User: A histidine sits in a loop between a threonine and an aspartate, on a SnoaL-like protein from Microbacterium, possibly a single domain of it. A 71-residue minibinder is modeled against that patch.

Target: MTASETLARYIAATNTHDFDEVQQLLDASAVYYFGDATCAGLAAVRAYFERTWALIPDEDYGAEDITWVVDAADAAVAVYTYRWSGHIDGQTRSGSGRATNVFHRTDSGWRLVHEHLSAGSAEEAGAGSDGDDICHSDR

Starting binder: MSPEEVRELRAYMVRRAEEVLELFPPEEKEEVRERLERRIAKLMKRVDILSLEQLKKMFDNLVEVVRALAQ

How do they meet?

Advisor: The binder's Met58, on helix 3, rests against that histidine, target His17. Helix 3 also runs along the target helix bearing Arg9, Ala12 and Thr16. From helix 2, binder Arg35, Arg39 and Lys42 face the acidic Asp18, Asp20 and Glu21, while binder Leu50, in a loop, touches target Pro57. All structures and binding effects here are computed estimates, untested by experiment.

User: Call the best design so far the template, and make each mutation on it. Label E64I as a predicted gain, loss or neutral for binding.

Advisor: A large predicted gain. Binder Glu64, on helix 3, has no stable contact, whereas isoleucine packs against target Ala12. Binder Asn61 also shifts onto Ala12, giving up its hydrogen bond to the Asn15 backbone and its contact with Thr16. A nonpolar side chain probably suits alanine's exposed methyl group better than a carboxylate does. E64I enters the template.

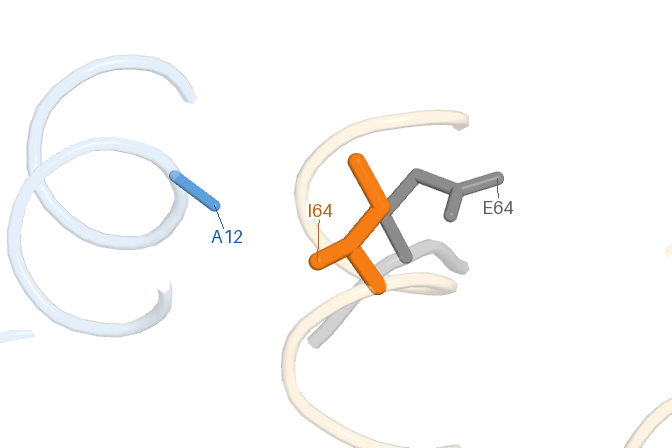
E64I beside target Ala12, with the old side chain gray, the new one orange and the target blue. Dashes in these pictures mark polar contacts in a single prediction; the text goes by what most predictions agree on, which may be fewer bonds.

User: Should I expect K42A+A68Q to leave binding intact, or change it?

Advisor: Expect a change for the worse. Binder Lys42 loses its salt bridges to target Asp18 and Asp20, and Arg39 lets go of its own to Asp18. Gln68 still lies against target Arg9, but without alanine's backbone hydrogen bond. Lost charge pairing is a plausible cause, though either mutation could be responsible.

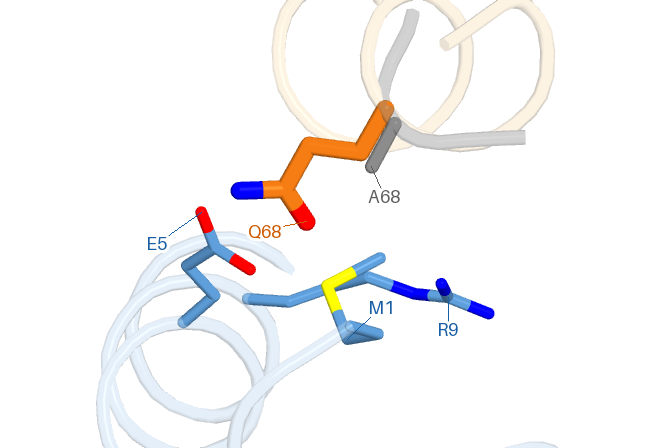
A68Q with target Met1, Glu5 and Arg9.

User: Is the predicted effect of M58Q on affinity positive, negative or null?

Advisor: Positive, so the template now carries E64I+M58Q. Glutamine keeps methionine's packing against target His17 and adds a hydrogen bond to the Pro57 backbone. It appears to offer similar reach with a useful polar tip.

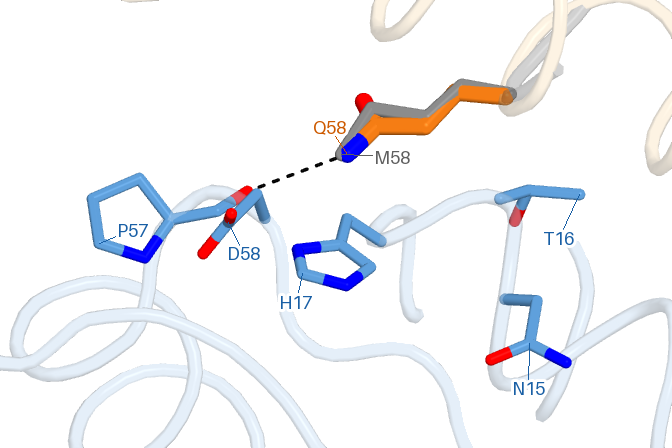
M58Q with target Asn15, Thr16, His17, Pro57 and Asp58.

User: Gain, loss or neutral for R46Q?

Advisor: A large predicted loss. Binder Arg46, on helix 2, hydrogen-bonds to the backbone of target Pro57, while the shorter glutamine finds no lasting partner. The salt bridges from binder Arg39 and Lys42 to Asp18, and from Lys42 to Asp20, also disappear. Arg46 may help position this helix in the template.

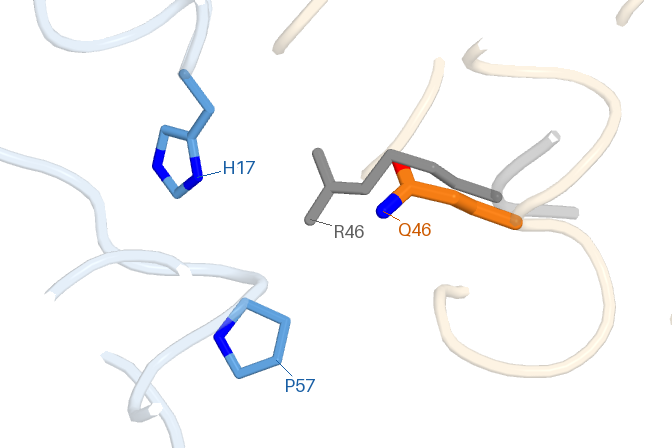
R46Q with target His17 and Pro57.

User: Would R46L+L62I preserve binding or alter it?

Advisor: Alter it, much for the worse in the prediction. Leucine cannot make Arg46's hydrogen bond to target Pro57, and isoleucine reshapes the helix 3 side chain that lies against target Glu21. The binder can no longer be placed reliably, so the new contacts and each mutation's share are unknown.

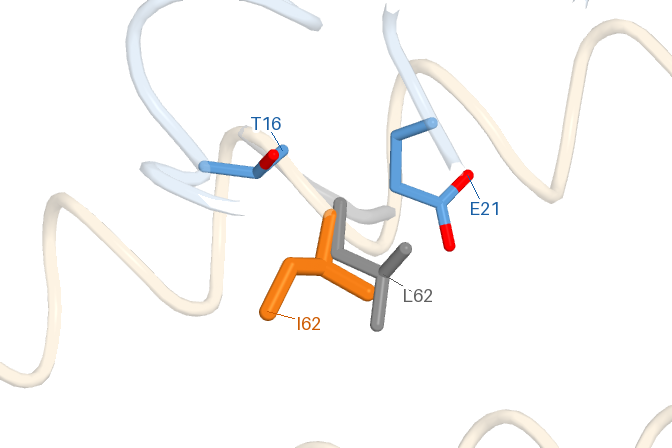
L62I with target Thr16 and Glu21.

User: Is N61R positive, negative or null for affinity?

Advisor: Strongly negative, as modeled. In the template, binder Asn61 nestles against target Ala12, Asn15 and Thr16. Arginine keeps the Asn15 and Thr16 contacts, hydrogen-bonds to the Asn15 and Glu59 backbones and forms a salt bridge with Asp60, while binder Leu62 picks up Thr16. But both position 61 and Ile64 leave Ala12, which suggests that the new bonds do not repay the lost packing.

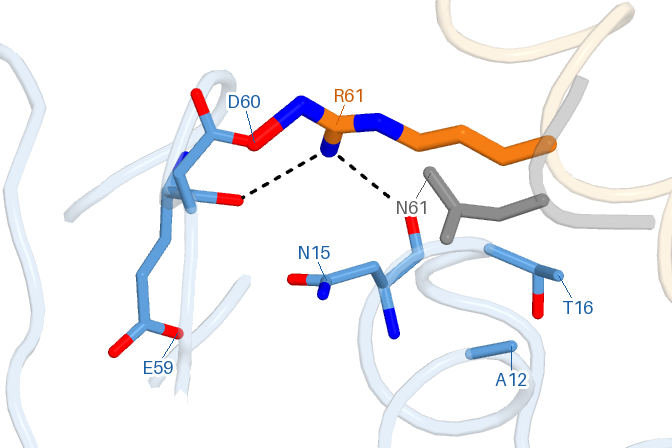
N61R with target Ala12, Asn15, Thr16, Glu59 and Asp60.

User: How would you label L50H?

Advisor: A large computed loss. Leu50, in the binder's loop, covers target Pro57 and Asp58, but histidine touches only Pro57. Binder Ile49 also slips off Pro57, and Gln54 loses its hydrogen bond to Asp58. A flat, polar ring seems to fit this corner less well than leucine.

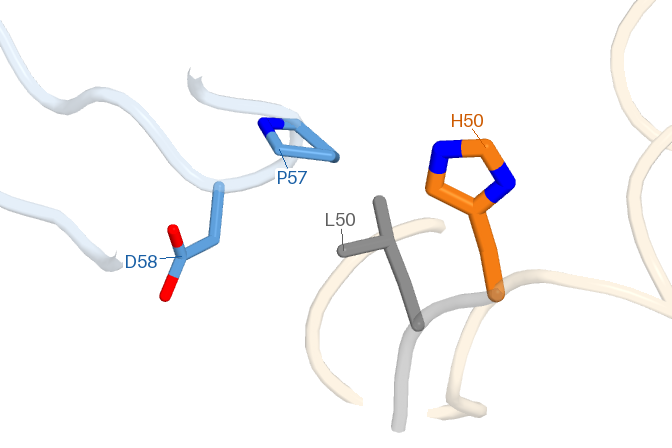
L50H with target Pro57 and Asp58.

User: Should I expect binding to stay the same with I49L+N61R?

Advisor: No, expect it to be much worse. Binder Ile49, at the end of helix 2, normally leans on target Pro57, and Asn61 on Ala12, Asn15 and Thr16. The modeled placement is now too uncertain to show what replaces those contacts. N61R already fares badly alone, so this says little about Leu49.

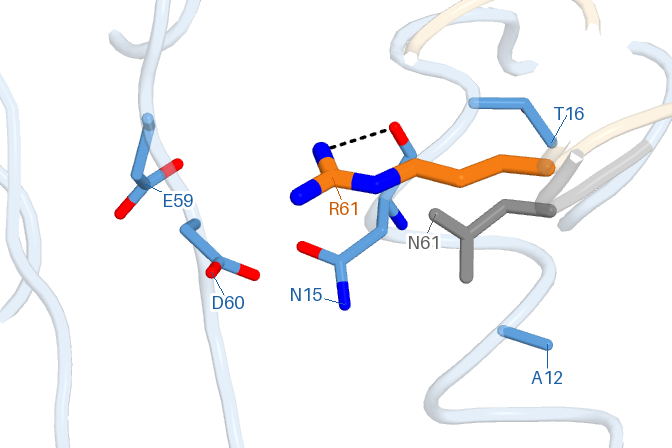
N61R, from the double mutant, with target Ala12, Asn15, Thr16, Glu59 and Asp60.

User: Which way does R46Y move predicted affinity, if at all?

Advisor: Sharply down. Tyrosine forms no stable contact in place of arginine's hydrogen bond to target Pro57. Binder Lys42 loses its salt bridges to Asp18 and Asp20, and Arg39 stops packing on Asp18. Bulk and a hydroxyl are apparently no substitute for arginine here.

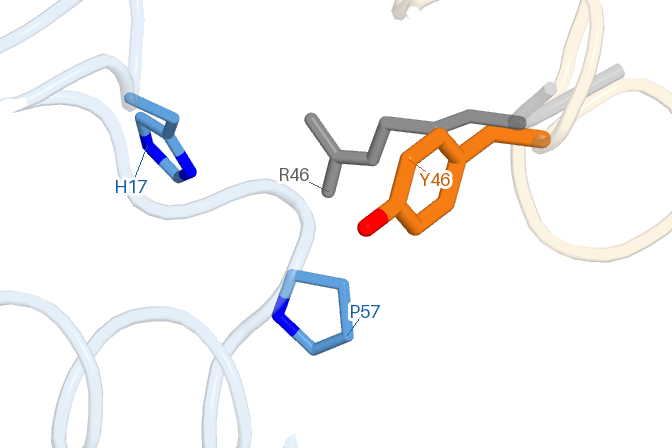
R46Y with target His17 and Pro57.

User: Label L62Y: gain, loss or neutral?

Advisor: A large loss in the prediction. Tyrosine retains leucine's contact with target Glu21 and adds Thr16, but binder Arg39 no longer packs on Asp18, nor Ile49 on Pro57. The larger ring may nudge helix 2 out of place.

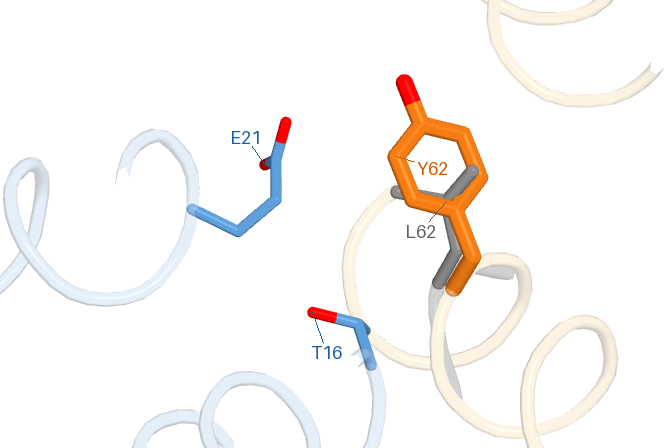
L62Y with target Thr16 and Glu21.

User: Does R39P+R46Q leave binding intact, or change it?

Advisor: It leaves predicted binding about intact, and the template stays as it is. Binder Arg39 packs and pairs with target Asp18 and Glu21, which proline only grazes. Gln46 again lacks the bond to Pro57, and binder Arg38 takes over from Lys42 as Asp20's salt-bridge partner. These contacts do not explain why the pair fares so much better than R46Q alone, especially as proline tends to disrupt helices. Arg46 is evidently dispensable in some settings.

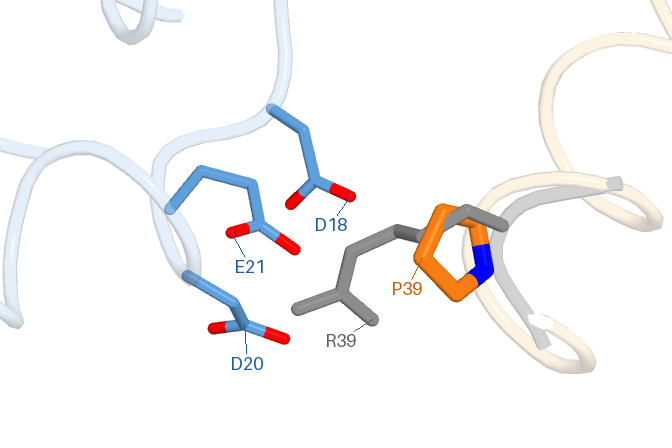
R39P with target Asp18, Asp20 and Glu21.

User: Positive, negative or null for R16L+R46Q?

Advisor: Strongly negative for predicted affinity. Binder position 16, on helix 1, has no steady hold on the target as either arginine or leucine. The bond from position 46 to target Pro57 goes, as do the links from binder Arg39 and Lys42 to Asp18. This resembles R46Q alone, with no sign of rescue by Leu16.

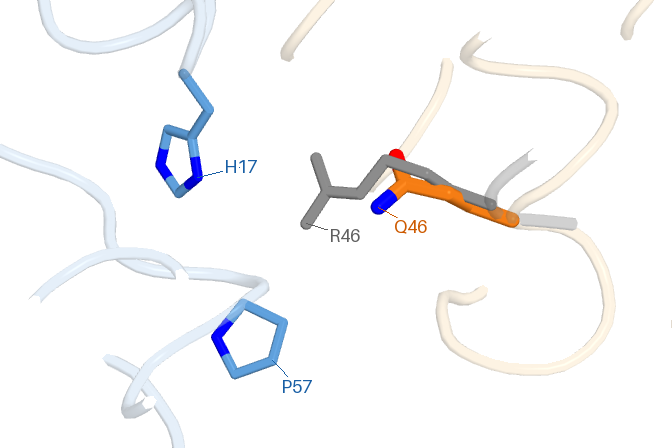
R46Q, from the double mutant, with target His17 and Pro57.

User: Is Q58H a gain, a loss or neutral?

Advisor: A large modeled loss. The binder's new histidine still lies against target His17 but lacks glutamine's hydrogen bond to the Pro57 backbone. Its rigid ring probably cannot put a donor in the same place.

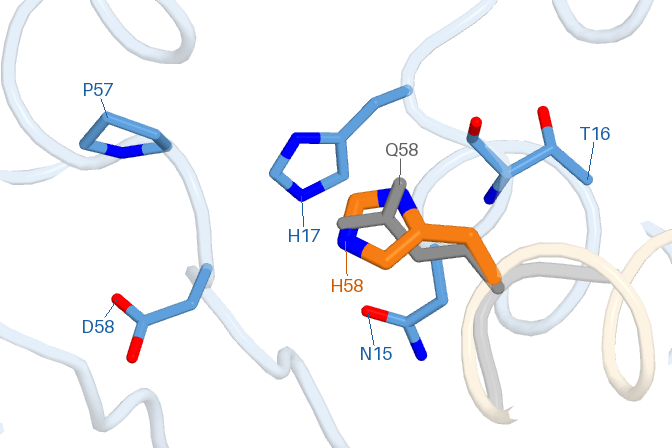
Q58H with target Asn15, Thr16, His17, Pro57 and Asp58.

User: Should I expect R46S+I64A to change binding?

Advisor: Yes, it is predicted to be far worse. Both side chains shrink, removing the arginine that reaches target Pro57 and the isoleucine that covers Ala12. No trustworthy bound arrangement emerges, and the two effects cannot be separated.

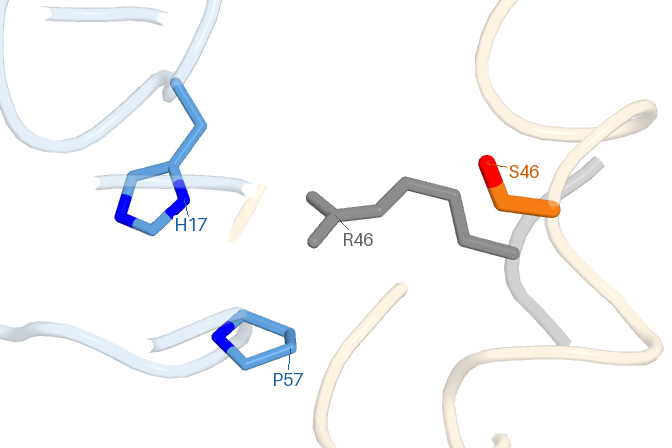
R46S with target His17 and Pro57.

User: What sign does the predicted effect of I49E+Q58F take?

Advisor: Negative. Glu49 gives up isoleucine's contact with target Pro57. Phe58 packs against target Thr16 and His17 but cannot hydrogen-bond to the Pro57 backbone. Both mutations loosen ties to that proline, so either may contribute.

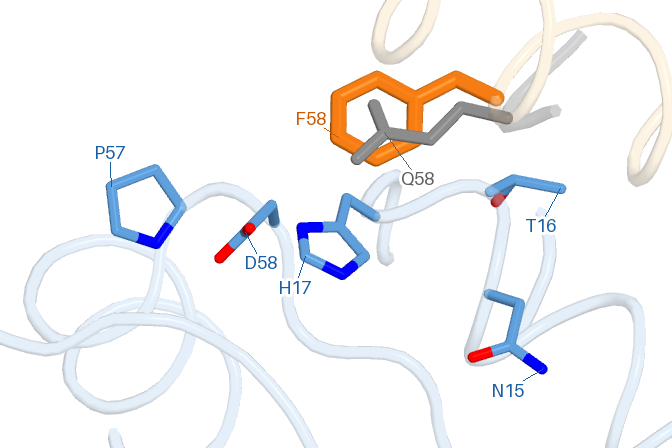
Q58F with target Asn15, Thr16, His17, Pro57 and Asp58.

User: What label does Q58N get?

Advisor: A large predicted loss. Asparagine has glutamine's amide on a chain one carbon shorter. It packs on target Thr16 and bonds to its backbone, abandoning His17 and Pro57. Binder Arg39 also stops packing on Asp18, and Ile49 on Pro57. Reach seems to matter as much as the amide.

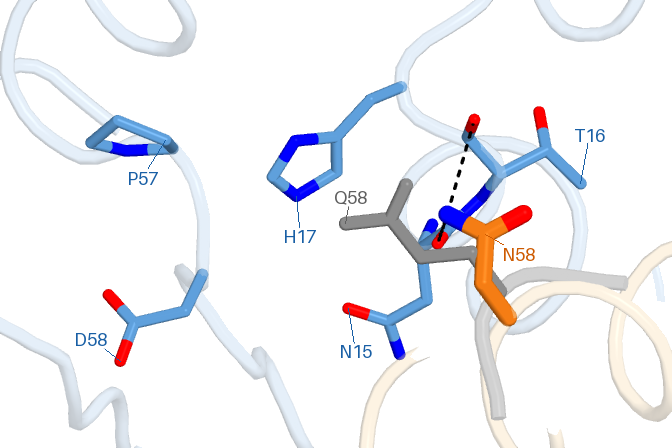
Q58N with target Asn15, Thr16, His17, Pro57 and Asp58.

User: Would Q54T+L69E leave binding intact, or change it?

Advisor: Change it for the better, in the prediction, and both mutations join the template. On helix 3, Thr54 keeps glutamine's packing on target Asp58 without its hydrogen bond. Glu69 replaces leucine's packing on target Arg9 with a salt bridge, though it sits near the like-charged Glu21. Meanwhile binder Lys42 loses its bridge to Asp18, Lys57 its bridge to Asp60, and Ile49 its contact with Pro57. The Arg9 pairing may outweigh these costs, but neither mutation is seen alone.

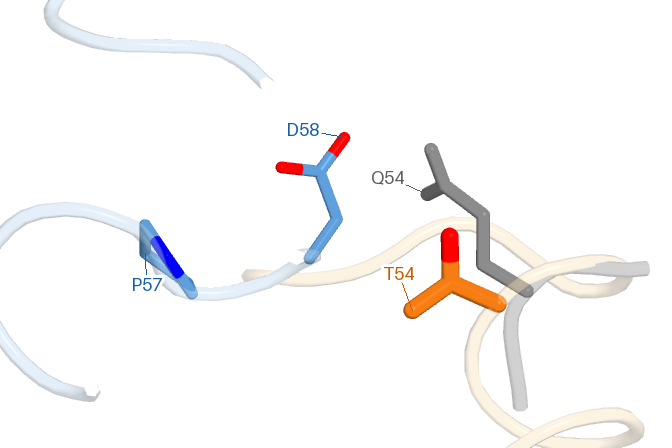
Q54T with target Pro57 and Asp58.

User: Is the effect of Q58L positive, negative or null?

Advisor: Negative for computed affinity. In this template, binder Gln58 touches target Thr16 and His17 and bonds to the Pro57 backbone. Leucine keeps only His17, again suggesting that packing alone falls short here.

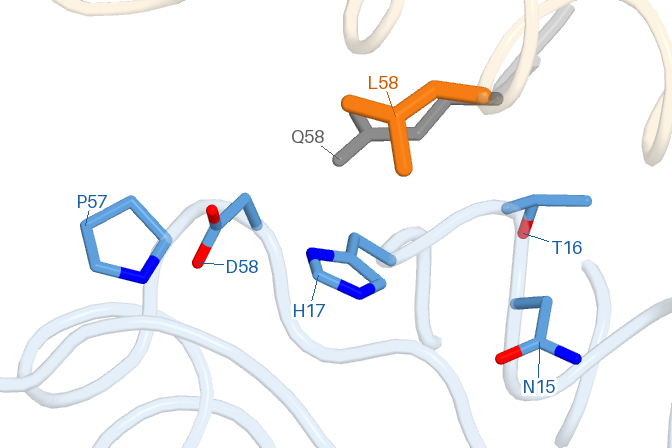
Q58L with target Asn15, Thr16, His17, Pro57 and Asp58.

User: Which design is best overall?

Advisor: The one carrying Q54T+M58Q+E64I+L69E. It is predicted to bind far better than the starting binder, with a confidently modeled interface.

Final binder: MSPEEVRELRAYMVRRAEEVLELFPPEEKEEVRERLERRIAKLMKRVDILSLETLKKQFDNLVIVVRAEAQ

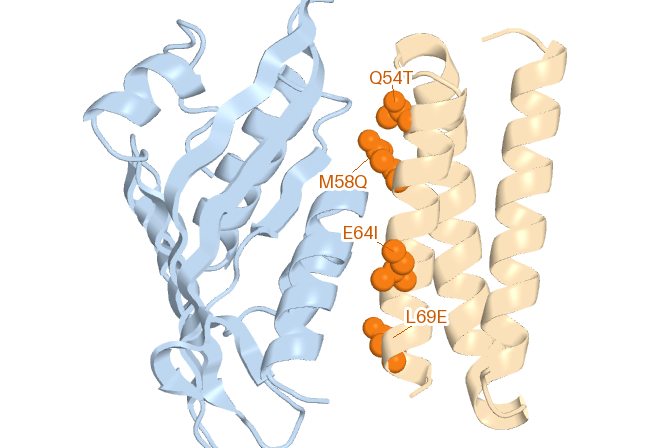
The final complex, with the target pale blue, the binder pale orange and the side chains that differ from the start as orange spheres.

User: What does this target want from a binder?

Advisor: The predictions favor a helix that fits closely over target Ala12, Ala13 and Thr16, with nonpolar Ile64 and Val65 and a compact Asn61. At binder position 58 they favor glutamine, long enough to lie against His17 while bonding to the Pro57 backbone. Methionine, leucine, histidine and asparagine all do worse. Leucine suits position 50, over target Pro57 and Asp58, and position 62, against Glu21.

Around this core, the favored design matches charges, with binder Arg35, Arg39 and Lys42 facing the target's acidic patch and Glu69 facing Arg9, although Glu69 is supported only together with Thr54. Arg46 is best kept, since every replacement fares badly except when paired with R39P.

The models argue against arginine at 61, tyrosine at 62 and histidine at 50. The first two make new contacts yet lower predicted binding, so judge a mutation by what it displaces as well as by what it adds.